Minibinder design against a clostridial organic hydroperoxide resistance regulator

The target is the organic hydroperoxide resistance transcriptional regulator from Clostridia, or possibly one domain of it. The site is a mostly helical surface, with some loop, that mixes hydrophobic and polar side chains. All structures and binding outcomes here are computed predictions, not experimental measurements.

Target sequence: MTTLYLNEISDNLYLLLLSLNRHIFNPTVLTKKFNVPHSHIKVLFYLIHHGPISISKMAKELCISKPNMTPVIDKLVEEGLVTRDYDPTDRRVILIQTTPKALEFLKETQDYVKEIIKEKLSSLNDEDINTLSTSLESLLSVIKKF

Starting design, a 70-residue helical minibinder: DKEFFRKLFDIGTRAYDIAMDNVDELKKEAGDDDDELEDLDELENFFMILYFLFNAALVSNPEYRKYLQQ

Modelled complex:
């Protein structure tokens, strides 16, 4: 009995995730906004959380070869998202770190996603909005226990 | 503290890598099935969005943001 319930809940949560992606995040629109290679995104986020750091150490931590890492860093520098600076304690070492534009980029993307969600919600009537709001409150209250 | 949020980032990044590796394996199994490959591209896009939103949520936390700004 409990196992059957858990299977149904798991299936519904999986379907919810797919439905949100399909109905809210149109691949064509999101591809235009997030037309950035996966490796560029991982490097940028790593630098936000773990920088400043040398290319050699970051390449090791991300399991990306140095020849593959250098073009990614070059592109991020070109876009103004990261800088190369000498380590003040060892001027033979170059450290990579993010600029304020990197955090601005995250904010702009977050705002973009929120606007897409708002546009989709605007097509719902008041009854559906209330149902959605109540359901979300219930779901979130349970998820906090995880 | 800063190390707690860094651990969350590391865990989330590991989960993201596993999800993307699994999508890559499913694409190999799909072969030339264009409909399944399109569904897998959508799933891959969804995981990228979740990863992006996860990081935005972390850096928006006031306790963590003070460490990020030095």
């Amino acid at each position: 009995m409990t196992t059957l319930y858990l299977n149904e809940i798991s299936d519904n949560l999986y379907l919810l995730l797919l439905s949100l992606n399909r109905h809210i995040f149109n691949p064509t629109v999101l591809t235009k906004k997030f037309n950035v290679p996966h490796s560029h995104i991982k490097v940028l986020f790593y630098l936000i959380h773990h920088g400043p750091i040398s290319i050699s150490k970051m390449a090791k931590e991300l399991c990306i070869s140095k020849p593959n890492m250098t073009p990614v860093i070059d592109k991020l520098v070109e876009e103004g998202l990261v800088t190369r600076d000498y380590d003040p304690t060892d001027r033979r070492v170059i450290l990579i770190q993010t600029t304020p534009k990197a955090l601005e980029f995250l904010k702009e993307t977050q705002d973009y996603v929120k606007e897409i969600i708002k546009e989709k919600l605007s097509s719902l009537n008041d009854e559906d909005i209330n149902t959605l709001s109540t359901s979300l409150e219930s779901l979130l209250s349970v998820i906090k226990k995880f | 503290d800063k190390e707690f949020f860094r651990k969350l980032f590391d865990i989330g990044t590991r989960a993201y890598d596993i999800a993307m590796d699994n999508v890559d394996e499913l694409k190999k199994e799909a072969g030339d099935d264009d409909d399944e490959l399109e569904d897998l591209d959508e799933l891959e896009n969804f995981f990228m969005i979740l990863y992006f939103l996860f990081n935005a949520a972390l850096v928006s936390n006031p306790e963590y943001r003070k460490y990020l700004q030095q």

Each candidate adds edits to the best design so far and is compared with it.

Swapping in Phe9Arg + Leu43Glu is predicted to leave the starting design a weaker binder. Binder Phe9, on helix 1, lies against target Phe45, Tyr46, His49 and His50, while binder Leu43, on helix 2, has no lasting contact. The candidate cannot be placed reliably on the target. Arginine may suit that cluster of rings poorly, but either edit could be responsible.

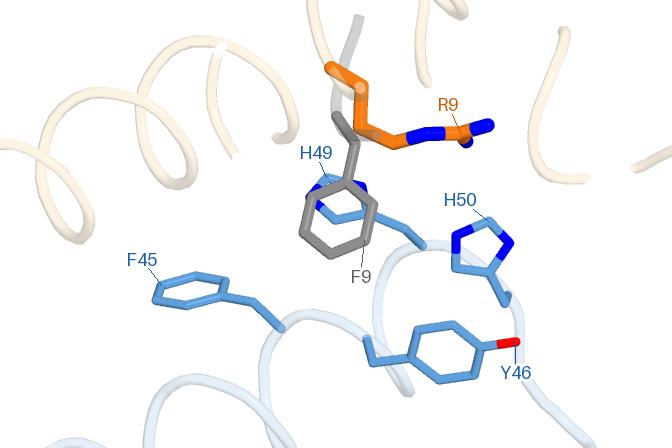
Phe9Arg beside target Phe45, Tyr46, His49 and His50, with the old side chain gray, the new one orange and target residues blue. Only one of the repeated predictions is pictured each time, with dashes for its possible hydrogen bonds; the text follows the consensus of the predictions, so the two can differ.

Introduced into the starting design, Tyr51Ala + Leu53Val produces a predicted loss in binding. On binder helix 2, Tyr51 covers target Ile41 and Phe45, whereas alanine only grazes Phe45. Binder Val53 keeps the leucine's contact with target Val113, but binder Ile49 and Phe52 both lose target Phe34. Together, the smaller side chains probably leave this hydrophobic surface underfilled.

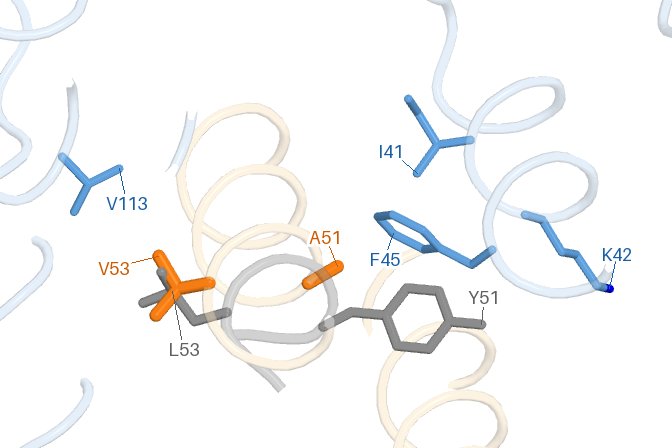
Tyr51Ala + Leu53Val with target Ile41, Lys42, Phe45 and Val113.

Applied to the starting design, Phe9Met is expected to disfavor binding. Of the target rings that phenylalanine touches, methionine reaches only His49. Binder Arg6 and Asp10 also lose their hydrogen bonds to the target's His49 backbone and His50, respectively. A flexible hydrophobic chain seems a poor substitute for a flat ring here.

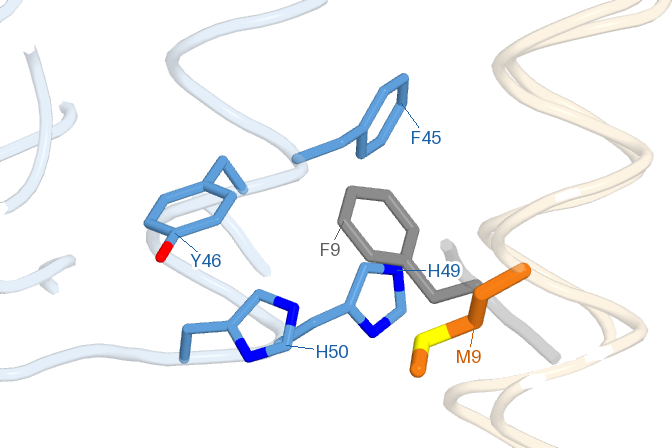
Phe9Met with target Phe45, Tyr46, His49 and His50.

The model suggests that Asp10His + Leu58Lys leaves affinity far lower than before. Binder Asp10 hydrogen-bonds to target His50, and binder Leu58, on helix 2, rests against target His49. With an acid removed and a positive charge added beside these histidines, no dependable complex emerges, and the edits' effects cannot be separated.

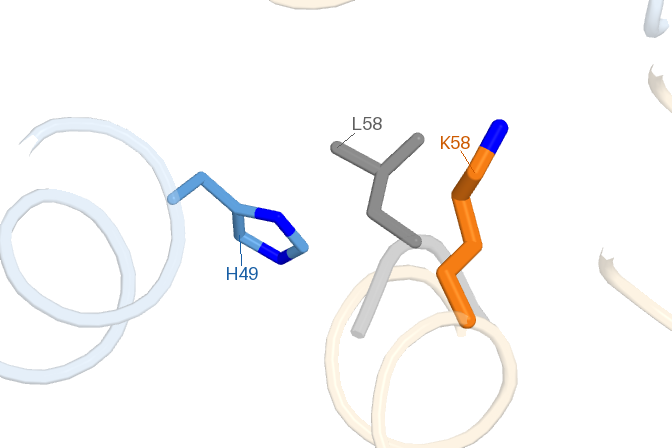
Leu58Lys beside target His49.

Leu58Glu is likely a large setback for predicted binding. Again the binder's position on the target becomes uncertain, this time from one edit. The leucine presumably offers target His49 a nonpolar surface that a carboxylate cannot replace.

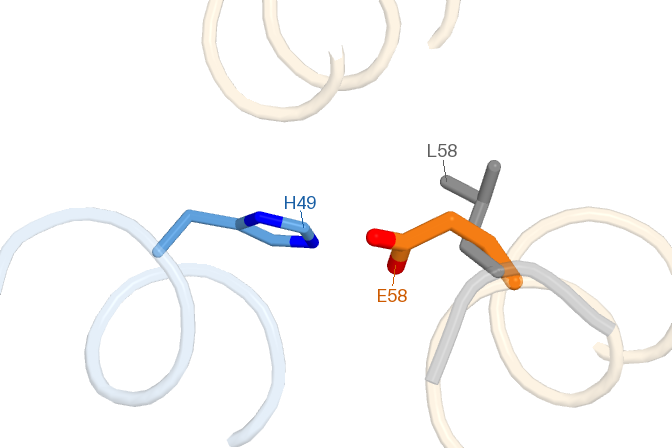
Leu58Glu beside target His49.

Thr13Asn + Phe52Asn greatly weakens predicted affinity. Binder Thr13, on helix 1, only brushes target Lys42, but binder Phe52, on helix 2, sits among target Phe34, Phe45, Phe105, Leu106 and Thr109. The model finds no convincing arrangement for the candidate. Burying a polar amide in that largely hydrophobic pocket is the likelier cause, though it is not tested alone.

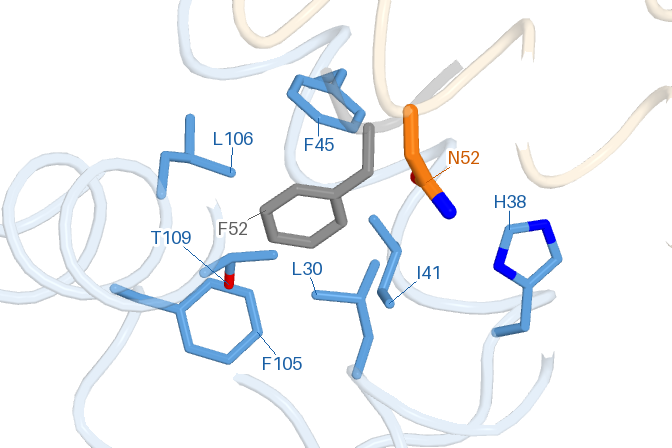
Phe52Asn with target residues including Phe45, Phe105, Leu106 and Thr109.

Swapping in Phe52Ile is predicted to make a stronger binder. Isoleucine keeps target Phe45 and Thr109 but touches less of the pocket. Binder Asn55 gains target Leu106, while binder Ile49 loses target Phe25. These contacts do not explain the gain by themselves, though a compact hydrophobic side chain may let helix 2 settle more comfortably. This candidate becomes the best design so far.

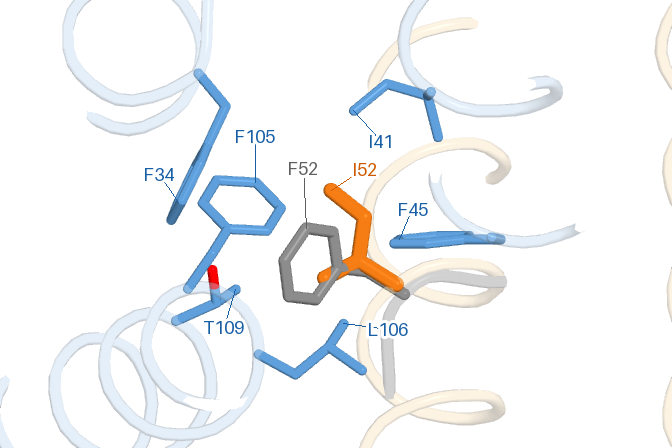
Phe52Ile with target Phe34, Ile41, Phe45, Phe105, Leu106 and Thr109.

Introduced into the best design so far, Asp24Glu + Met48Gln produces a predicted gain in binding. Binder position 24, on helix 1, has no stable contact either way. On binder helix 2, Met48 only skims target Phe34 and Val36, whereas glutamine hydrogen-bonds to the backbone of Val36, in a loop. That bond plausibly outweighs binder Ile49 losing target Leu30, although neither edit is isolated. Both are carried forward.

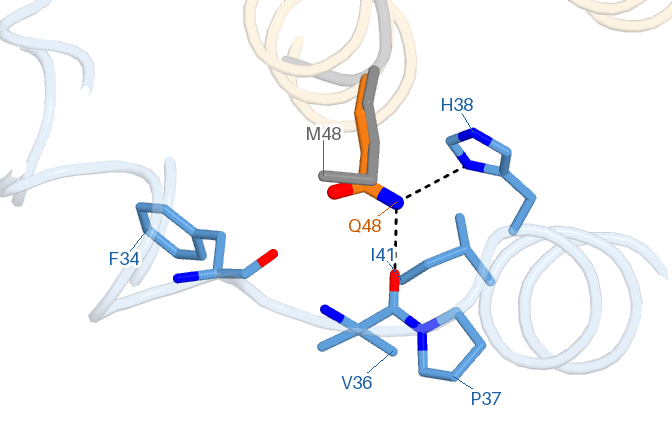
Met48Gln with target Phe34, Val36, Pro37, His38 and Ile41.

Applied to the best design so far, Gln48Val + Ala56Val is expected to disfavor binding strongly. Binder Val48 touches target His38 but has no side-chain group to bond with the Val36 backbone. Binder Ala56, on helix 2, meets target Leu106 and Gln110, while valine keeps only Gln110. Binder Ile52 and Asn55 also lose target Phe105 and Leu106, respectively. The missing bond and crowding at position 56 could both contribute.

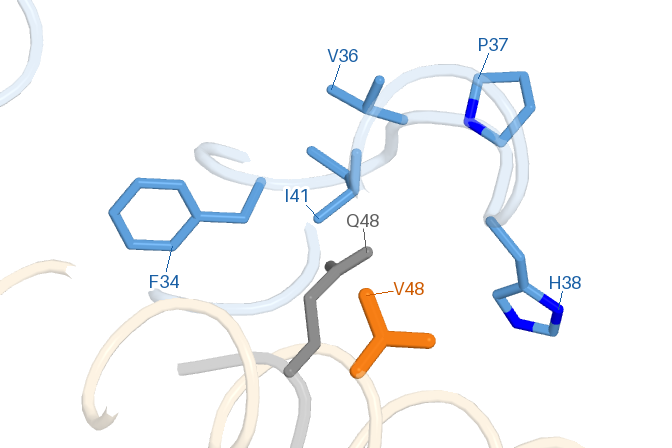
Gln48Val with target Phe34, Val36, Pro37, His38 and Ile41.

The model suggests that Phe9Thr + Ala56His leaves affinity much lower than before. Like methionine, threonine at binder position 9 retains only target His49, and binder Arg6 loses its hold on target His49 and His50. Binder His56 keeps target Leu106 and Gln110 and adds Lys107. This and other new contacts apparently fail to offset the missing ring, and the histidine may carry its own cost.

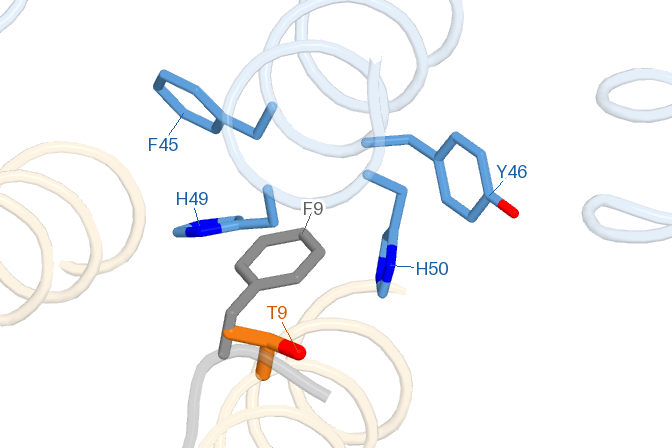
Phe9Thr with target Phe45, Tyr46, His49 and His50.

Gln48Ala + Asn55Asp is likely a major setback for modelled binding. Binder Ala48 gives up the bond to the target Val36 backbone and hardly reaches target His38. On binder helix 2, Asp55 preserves the asparagine's contact with target Phe45 and hydrogen bond to His49, but loses Leu106. Both the lost backbone bond and a charge beside hydrophobic residues are plausible causes.

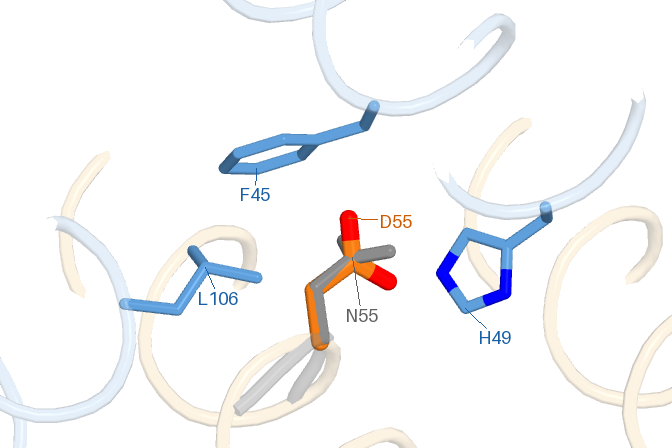
Asn55Asp with target Phe45, His49 and Leu106.

Tyr16Trp leaves predicted affinity about as it is. On binder helix 1, tyrosine leans on target Lys42, while tryptophan meets target His38 instead. Binder Glu44 gains a hydrogen bond to that histidine, and binder Ile49 regains target Leu30. The exchange seems roughly even, and Tyr16 stays.

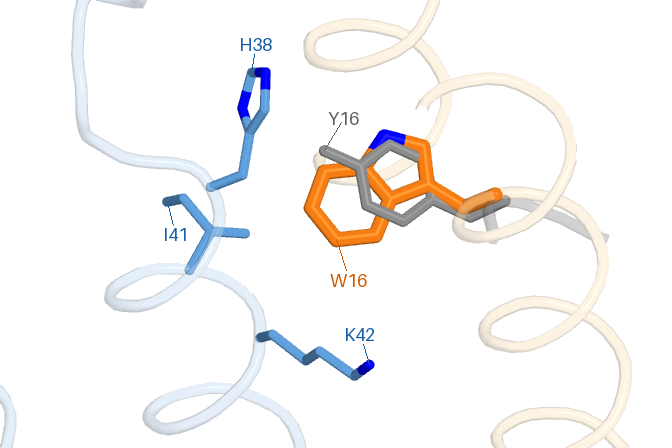
Tyr16Trp with target His38, Ile41 and Lys42.

Swapping in Leu68Glu is predicted to leave a much weaker binder. Binder Leu68, on helix 3, now only grazes target Ile48, and glutamate makes no lasting contact. So small a change in contacts does not explain the result. The leucine may help hold the binder's own helices together.

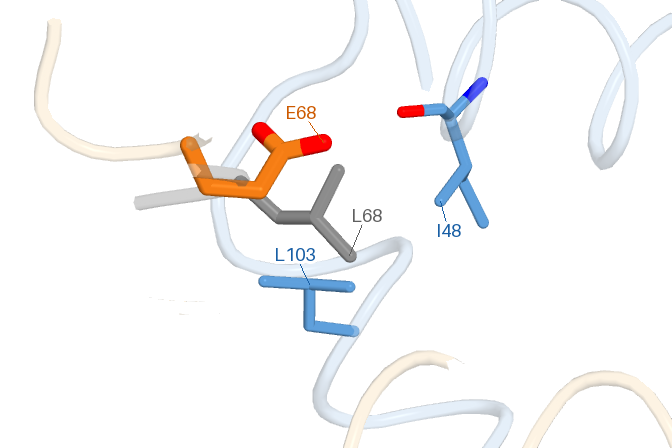
Leu68Glu with target Ile48 and Leu103.

Introduced into the best design so far, Phe9Trp produces a large predicted loss in binding. Tryptophan touches the same target rings as phenylalanine and adds a hydrogen bond to target His49. However, binder Arg6 loses its bond to the His49 backbone and its contact with His50, as it does with methionine and threonine. Position 9 thus seems to need a ring of the right size, since both smaller and larger side chains disturb its neighbor.

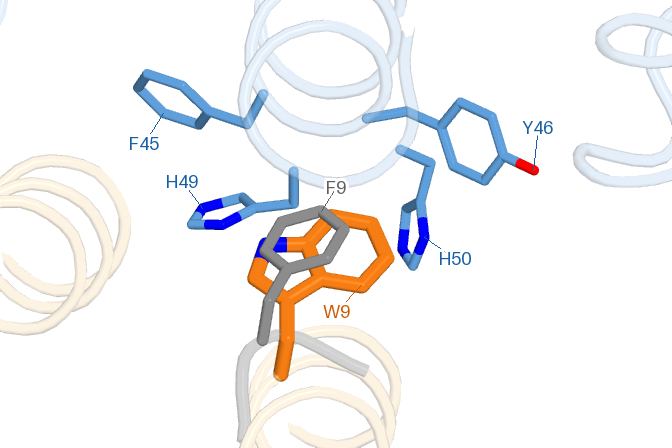
Phe9Trp with target Phe45, Tyr46, His49 and His50.

Applied to the best design so far, Asp10Asn + Ala56Ser is expected to disfavor binding sharply. Binder Asn10 only brushes target His50, where aspartate makes a hydrogen bond. Binder Ser56 bonds to the backbone of target Leu106 but loses Gln110. The acid may be the better partner for the histidine, or serine may fit poorly between the helices; the pair does not settle which.

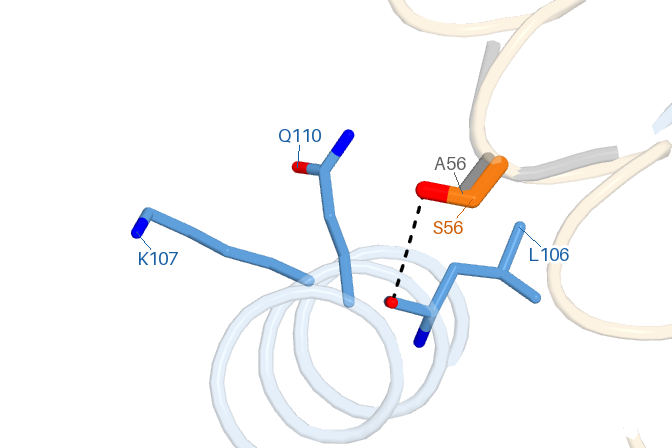
Ala56Ser with target Leu106, Lys107 and Gln110.

The model suggests that Met20Ile + Ile49Leu leaves affinity higher than before. Binder Ile20, on helix 1, keeps the methionine's contact with target His38. On binder helix 2, Leu49 adds target Leu30 to the Phe25 and Phe34 that isoleucine touches, and Glu44 gains a hydrogen bond to target His38. Leucine's shape may fill this hydrophobic patch better, though the credit belongs to the pair. Both edits are carried forward.

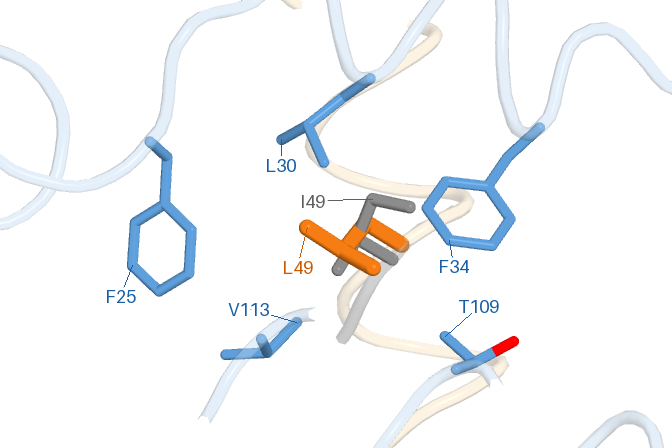
Ile49Leu with target Phe25, Leu30, Phe34, Thr109 and Val113.

Leu58Glu, now in the updated design, is likely a large setback for predicted binding. Here the complex can be modelled, and glutamate still lies against target His49, but binder Asn55 loses target Leu106. With the earlier glutamate and lysine results, this suggests that charge is poorly tolerated at binder position 58, even when the contact survives.

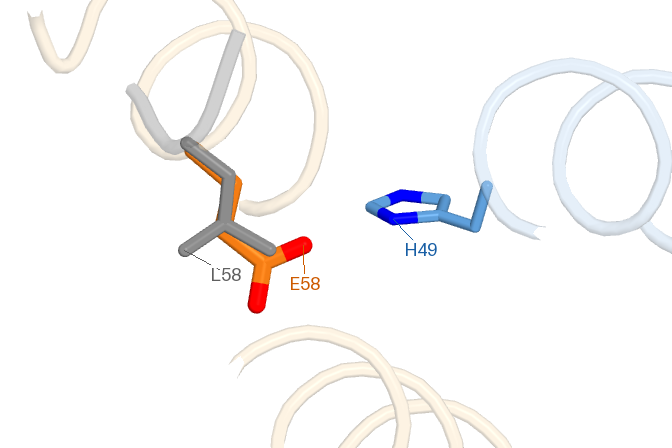
Leu58Glu next to target His49.

Asp17Gln + Leu68Lys greatly weakens predicted affinity. On binder helix 1, the salt bridge from Asp17 to target Lys42 becomes a neutral hydrogen bond. Binder Lys68 only skims target Ile48, His49, His50 and Gly51, and binder Arg6 loses its bond to the His49 backbone. The lost charge pairing may matter, as may a charge at position 68, where glutamate alone also fares badly.

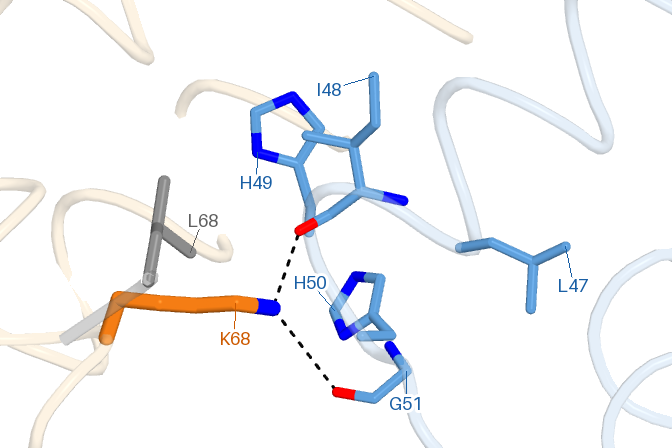
Leu68Lys with target Leu47, Ile48, His49, His50 and Gly51, the old binder overlaid on the new pose.

The best design overall carries Met20Ile + Asp24Glu + Met48Gln + Ile49Leu + Phe52Ile. It is predicted to bind far better than the starting design, and its interface is modelled with confidence.

Final sequence: DKEFFRKLFDIGTRAYDIAIDNVEELKKEAGDDDDELEDLDELENFFQLLYILFNAALVSNPEYRKYLQQ

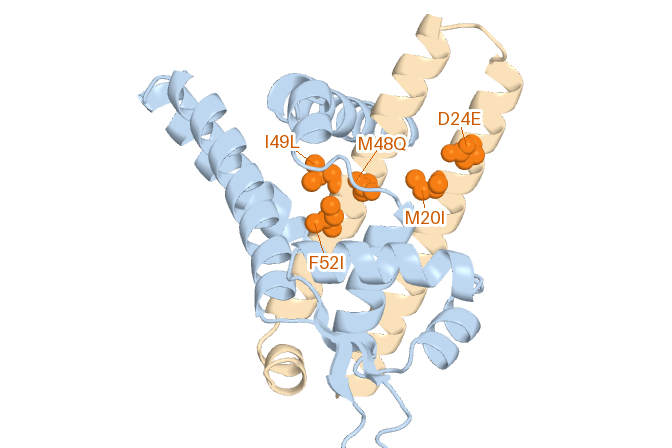
The whole final complex, with the target pale blue, the binder pale orange and side chains that differ from the start as orange spheres.

Against this target, the predictions favor a closely fitted hydrophobic face on binder helix 2. That means isoleucine at position 52 against target Phe34, Phe45, Phe105 and Thr109, and leucine at 58 against target His49. On helix 1 they favor phenylalanine at 9, among target Phe45, Tyr46, His49 and His50, with binder Arg6 reaching the His49 backbone. On helix 3 they favor keeping Leu68.

Paired edits give less certain support for binder Leu49 at target Phe25, Leu30 and Phe34, Tyr51 over target Ile41 and Phe45, Leu53 at target Val113, and a small Ala56 by target Leu106 and Gln110. The same caution applies to the favored polar residues: binder Gln48 for the target Val36 backbone, neutral Asn55 for target His49, Asp17 for target Lys42, and Asp10 near target His50.

The predictions argue against charges at binder positions 58 and 68, smaller or bulkier replacements for Phe9, and probably polar side chains at 52. They also caution against adding contacts for their own sake, since Phe9Trp gains a hydrogen bond and fares far worse, while Phe52Ile gives up contacts and fares better.